User: Which surface of the target does this minibinder cover? The target is the nitrogenase-stabilizing protein NifW from Vibrio.

Target: MDATLHGHFIDDLEDLETAEDFLNYFNIEFDAKLVRVKRIQLLRMYEKLLSHDADNASYESHKQALCTAYKQITLGRELAFEGGGCHGCTDCSD

Starting binder: MSIEELFELLKRKMGKSSTFRIVKALYRSLQEEGYSSEEAREEWEEFRELLEELLRKAEEKEAQ

Computed backbone of the complex, before any changes:
């Protein structure tokens, strides 16, 4: 019997319980200790990015939002070391 | 309304949405952290505000 998941991406999310589960589902590599500490902030950013995305039901939108959220929590730890490397901004004073 | 009551009401209104899947994971993560932790108090208050905002949006859609 063919159990086709014909684009039922959202049903797959129902089985996910933790921030780590979401990251693993999307095959996003992550620092487990960082995510453990920041899991609430990660999920909050993830939801916030999706709430502003008109196409918030697609796999691609979810993966992009979660990847962006993860990068944000890692940047919060590295800003002092990468002071001139603002992502999304042109480095005005190289 | 309590956060538990807000969550259950939201589940009835948008429980099949992708947004609710994330909200459910966030709720479980907050519960794991500790309900009465002083350090978690601000996190719980922000979560409550999120639930209330989402409920308002869901009710607006039903009205139209």

Expert: It covers a mostly helical face, where the target's hydrophobic Phe22, Ile40, Leu43 and Tyr46 lie among charged Glu14, Glu17, Arg36, Arg39, Arg44 and Glu47. The binder's second helix supplies Ile22, Ala25, Leu26 and Leu30 to the hydrophobic patch, while its third forms salt bridges with target Arg44. All structures and binding changes here are computed, not measured.

User: What do the binder mutations Ser29Gln and Lys57Arg do?

Expert: They are expected to hurt. Gln29 adds contact with target Thr18, and Arg57 pairs with target Glu47. However, binder Ser18 loses target Ile10 and a hydrogen bond to the target's Asn56 backbone, which may outweigh those gains.

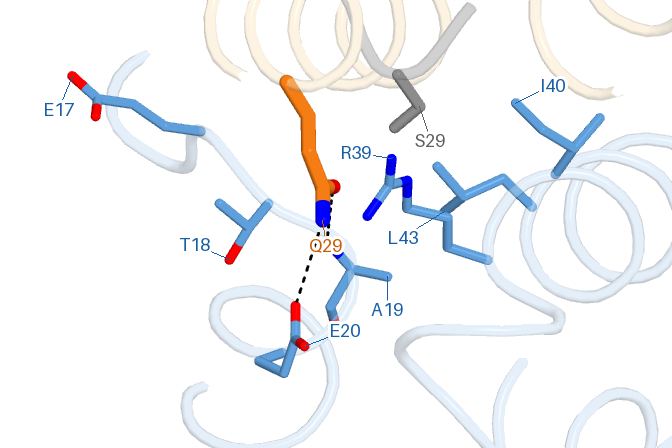
Ser29Gln near target Thr18 and Arg39, with the old side chain gray, the new one orange and target residues blue. Throughout, dashed lines are the polar contacts of just the one model drawn; some don't hold up in repeat predictions, and the text doesn't count them.

User: What about Ser29Gln and Lys57Arg with Glu43Gln?

Expert: This variant comes out behind the start in the prediction. Gln29 hydrogen-bonds to the target's Ala19 backbone, but position 43 trades a salt bridge with target Arg44 for contact with Ile40. Binder Ser18 again loses contacts.

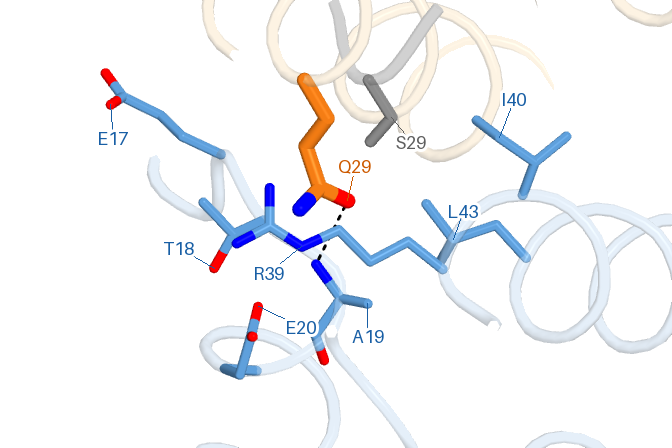
Ser29Gln beside target Thr18, Ala19 and Arg39.

User: And Ala25Val, Leu26Ala and Glu43Asn?

Expert: They are expected to reduce affinity sharply. Leu26 rests against target Ile40, Leu43 and Arg44, whereas alanine only grazes the first two, probably leaving the hydrophobic patch underfilled. Val25 reaches target Glu17 and Thr18 but loses Leu43, and Asn43 gives up the bridge to target Arg44.

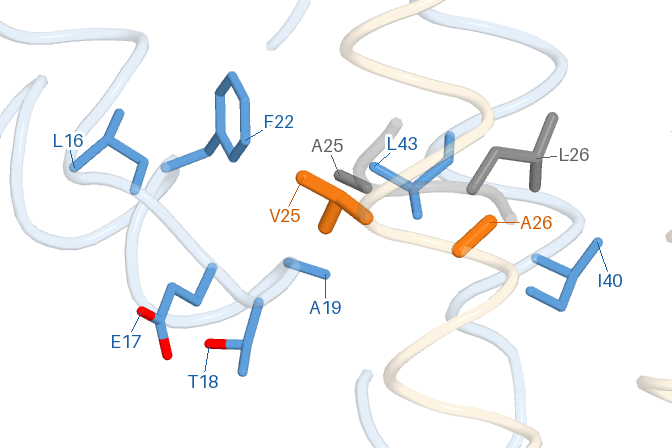
Ala25Val and Leu26Ala facing target Phe22, Ile40 and Leu43.

User: How do Arg28Lys, Glu33Phe and Leu50Phe fare?

Expert: The combination is computed to be unfavorable. Lys28 preserves the salt bridge to target Glu17, and Phe50 meets target Arg44 and Glu47 as the binder shifts. Phe33 lies against target Arg36 and Arg39 but cannot replace glutamate's charge pairing with Arg39, a plausible cost.

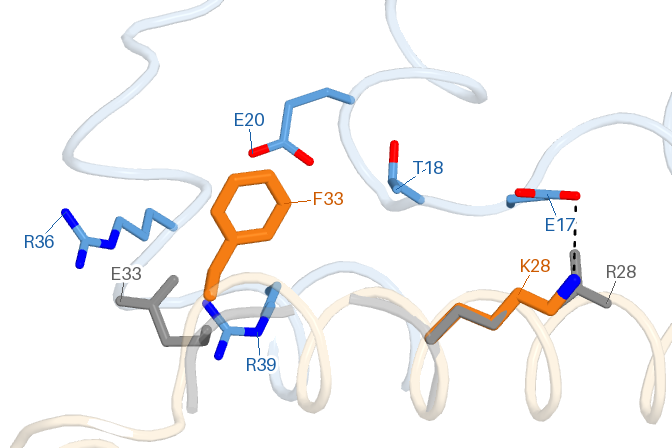
Glu33Phe and Arg28Lys near target Glu17, Arg36 and Arg39, with the old binder laid onto the new pose.

User: What happens with Ala25Ile and Ser29Ala?

Expert: The pair is expected to hurt. Ile25 adds target Glu17 and Thr18 to its neighbors, and Ala29 still touches target Arg39. Binder Arg28 no longer lies against target Glu17, and binder Glu32 loses its bridge to target Arg36, so isoleucine's bulk may disturb nearby contacts.

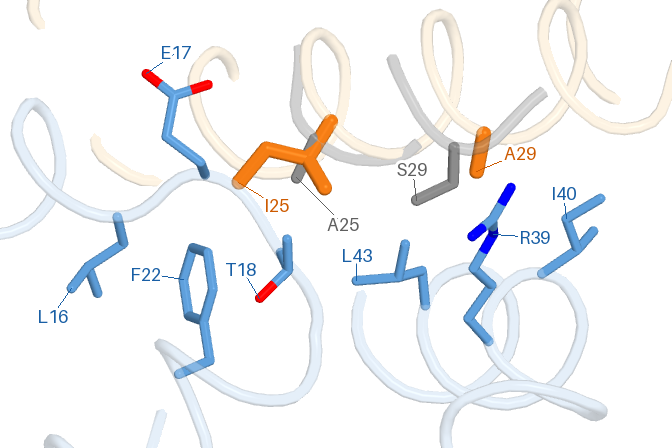
Ala25Ile and Ser29Ala among target Glu17, Phe22 and Arg39.

User: And Ser29Gln with Leu50Phe?

Expert: Predicted binding is essentially unchanged, so the start remains the working design. Gln29 hydrogen-bonds to target Glu20 and the Ala19 backbone, and Phe50 leans on target Arg44 and Glu47. The binder shifts and its Ser18 loses its hydrogen bonds, perhaps cancelling the gains.

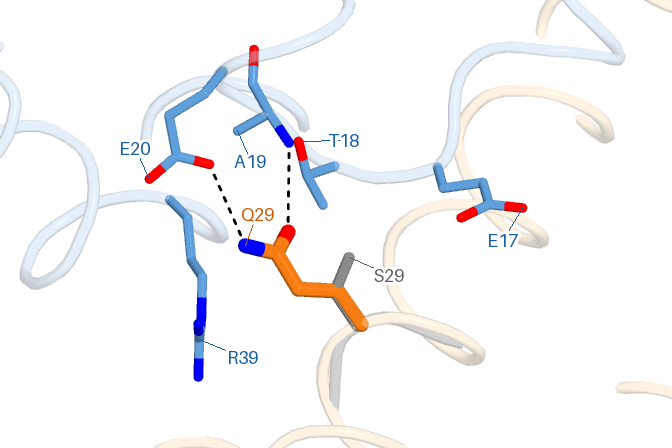
Ser29Gln near target Ala19 and Glu20, with the old binder laid onto the new pose.

User: What of Leu26Phe, Ser29Lys and Glu43Arg?

Expert: They come out far behind in the prediction. The binder cannot be placed reliably, so its new contacts are unknown. Positive charges near target Arg39 and Arg44 could be repelled, and phenylalanine might crowd the space leucine fills.

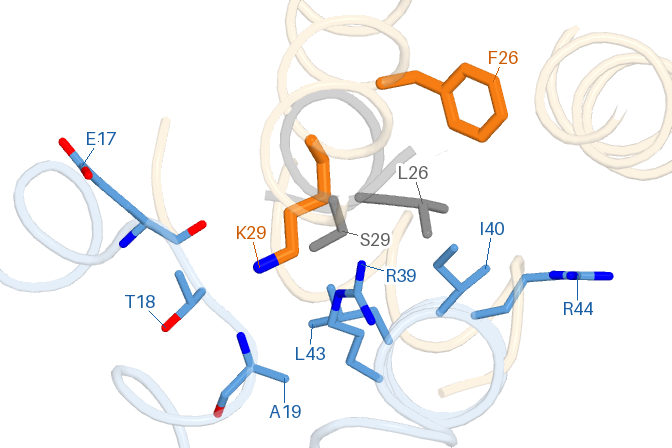
Leu26Phe and Ser29Lys near target Arg39, Ile40 and Leu43, with the variant laid onto the earlier design's pose.

User: How about Lys16Ile, Arg21Lys, Glu32Lys and Glu46Met?

Expert: Together they are expected to reduce affinity. Ile16 makes no lasting contact, and Lys21 keeps arginine's partners. Lys32 pairs with target Glu17 instead of Arg36 and Arg39, while Met46 touches target Ile40 and Gln41 instead of bridging to Arg44. Losing those arginine pairings may contribute.

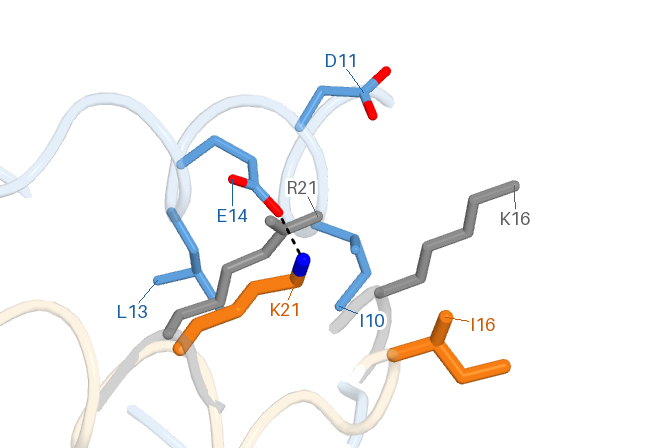
Arg21Lys and Lys16Ile with target Ile10, Leu13 and Glu14.

User: What do Ala25Val, Glu32Arg, Leu50Phe and Lys57Arg give?

Expert: They are expected to enhance affinity, and this variant becomes the working design. In a shifted pose, Phe50 covers target Arg44 and Glu47, where leucine only brushed Glu47. Arg57 bridges to target Glu47 and hydrogen-bonds to Ser51, while binder Thr19 also bonds to that glutamate. Val25 sits against target Thr18 and Phe22, and Arg32 gives up glutamate's salt bridges. Val25, Phe50 and Arg57 each appear in losing variants too, so the benefit probably depends on the combination.

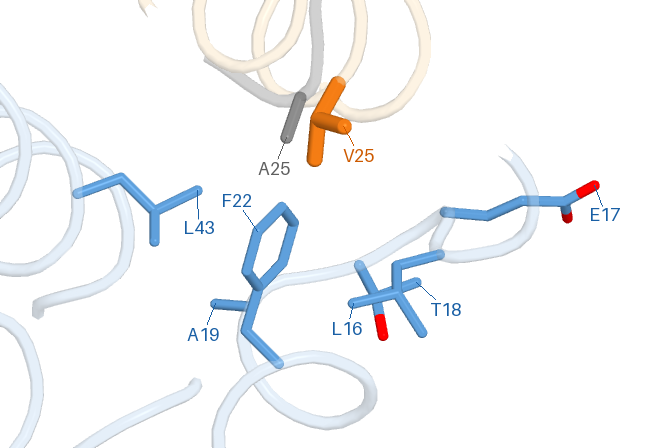
Ala25Val beside target Thr18, Phe22 and Leu43.

User: From there, what about Leu30Tyr and Phe50Lys?

Expert: That pair is computed to be strongly unfavorable. Tyr30 touches target Ile40 as leucine does. Lys50 forms a salt bridge with target Glu47 but leaves Arg44, the binder moves, and its Thr19 loses target Glu47. A charge pair may be a poor substitute for the broad ring, though tyrosine could share the blame.

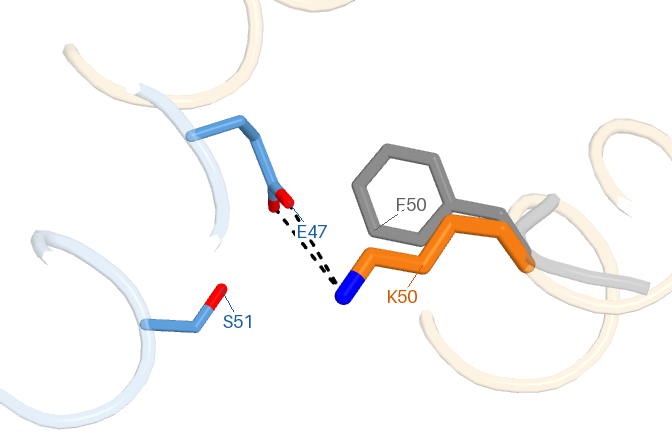
Phe50Lys near target Glu47 and Ser51, with the old binder laid onto the new pose.

User: And Ser18Gln, Ser29Gln and Glu39Leu?

Expert: This variant comes out ahead in the prediction and becomes the working design. Where Ser29 hardly reaches the target, the longer Gln29 contacts target Thr18 and Arg39 and hydrogen-bonds to Glu20 and the Ala19 backbone. Binder Gln18 makes only glancing contact, and Leu39 has no steady partner. Gln29 thus seems the likeliest contributor, although it is not isolated and its earlier combinations bring no gain.

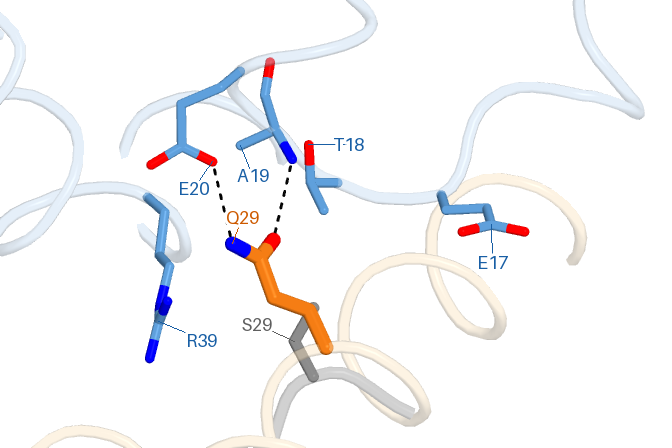
Ser29Gln among target Thr18, Ala19, Glu20 and Arg39.

User: What follows from Gln18Gly and Leu54Phe?

Expert: They are expected to hurt. Phe54 gains firmer contact with target Glu47, but binder Thr19 loses its hydrogen bond there, and binder Gln29 loses its bond to target Glu20. Gly18 drops the faint contacts with target Ile10 and His62 and may also loosen its helix.

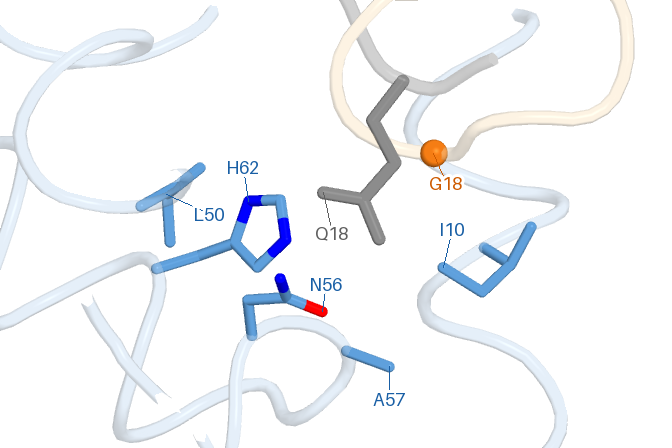
Gln18Gly near target Ile10 and His62.

User: How do Glu46Ala, Phe50Gln and Glu53Ala do?

Expert: They fall far behind in the prediction. Gln50 hydrogen-bonds to target Glu47 and the Arg44 backbone, but Ala53 loses a salt bridge to target Arg44, and Ala46 exchanges target Ile40 and Gln41 for Arg44 as the pose shifts. The new bonds apparently cannot repay the loss of the ring and both acids.

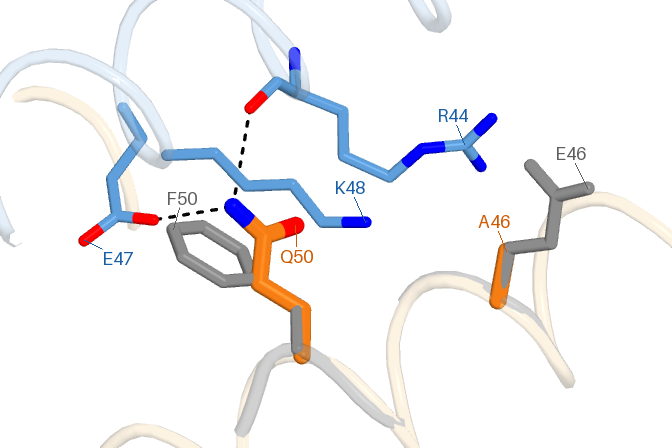
Phe50Gln and Glu46Ala near target Arg44 and Glu47, with the old binder laid onto the new pose.

User: What about Glu42Arg and Glu43Gln?

Expert: They are expected to help, and both join the working design. Glu43's salt bridge to target Arg39 gives way to glutamine hydrogen bonds with that arginine and the target's Arg36 and Val37 backbone, plus contact with Ile40. Unlike a carboxylate, an amide can donate to backbone oxygens. That fit seems to need the present pose, since Gln43 lacks these bonds in the earlier losing variant. Arg42 has no steady target contact, though it could act indirectly.

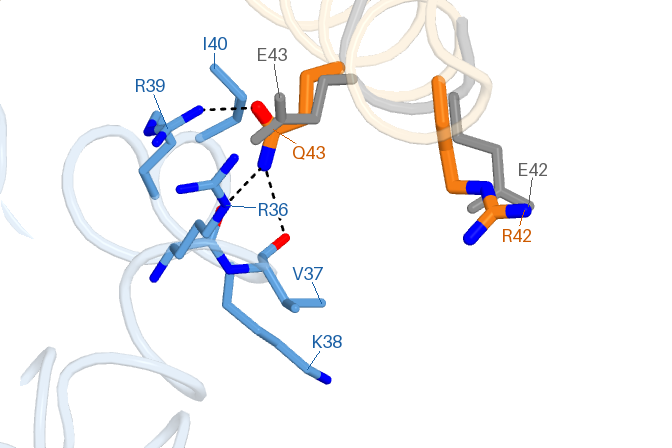
Glu43Gln and Glu42Arg with target Arg36, Val37, Arg39 and Ile40.

User: And Lys16Gly, Val23Ala and Tyr35Pro?

Expert: The prediction is about level, so they are not carried forward. None of these positions holds a lasting target contact before or after mutation, which fits that result.

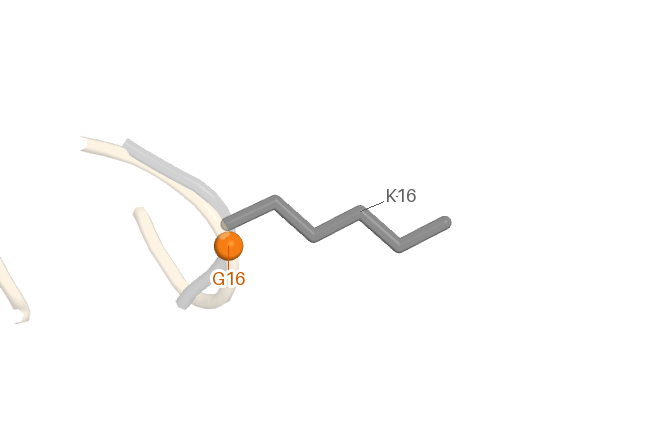
Lys16Gly, with no target residue close enough to be drawn.

User: What do Leu26Val, Arg32Lys and Phe50Leu do?

Expert: They are expected to reduce affinity greatly. Val26 keeps target Leu43 but loses Ile40, and binder Leu50 touches target Leu43 and Arg44 while leaving Glu47. Lys32 replaces a backbone hydrogen bond to target Glu17 with a salt bridge. Shrinking both hydrophobic side chains is the likely cost.

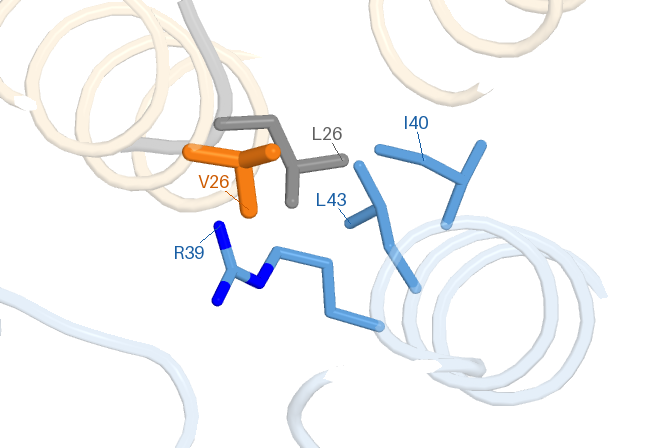
Leu26Val facing target Arg39, Ile40 and Leu43.

User: Which design is best overall?

Expert: The working design, which comes out far ahead of the start in the prediction, with a confidently modelled interface. It carries Ser18Gln, Ala25Val, Ser29Gln, Glu32Arg, Glu39Leu, Glu42Arg, Glu43Gln, Leu50Phe and Lys57Arg.

Final binder: MSIEELFELLKRKMGKSQTFRIVKVLYRQLQREGYSSELARRQWEEFREFLEELLRRAEEKEAQ

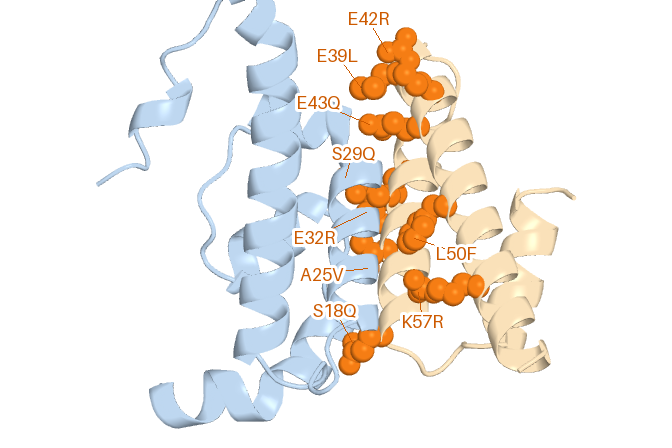
The final complex, with the target pale blue, the binder pale orange and side chains that differ from the start as orange spheres.

User: So what does this target want from a binder?

Expert: The predictions favor a hydrophobic center, with binder Ile22, Val25, Leu26 and Leu30 covering target Phe22, Ile40, Leu43 and Tyr46. Beside it, they favor an aromatic ring at binder position 50 across target Arg44 and Glu47, with binder Thr19 and Arg57 as polar partners for that glutamate. Glutamines at binder positions 29 and 43 reach the target's backbone when the pose allows, while binder Arg21 and Glu33 pair with target Glu14 and Arg39.

They disfavor variants that shrink binder Leu26, replace Phe50, or combine a bulkier residue 26 with positive charges at 29 and 43. These preferences are inferred from grouped mutations, so each side chain is best judged alongside its neighbors and the pose they produce.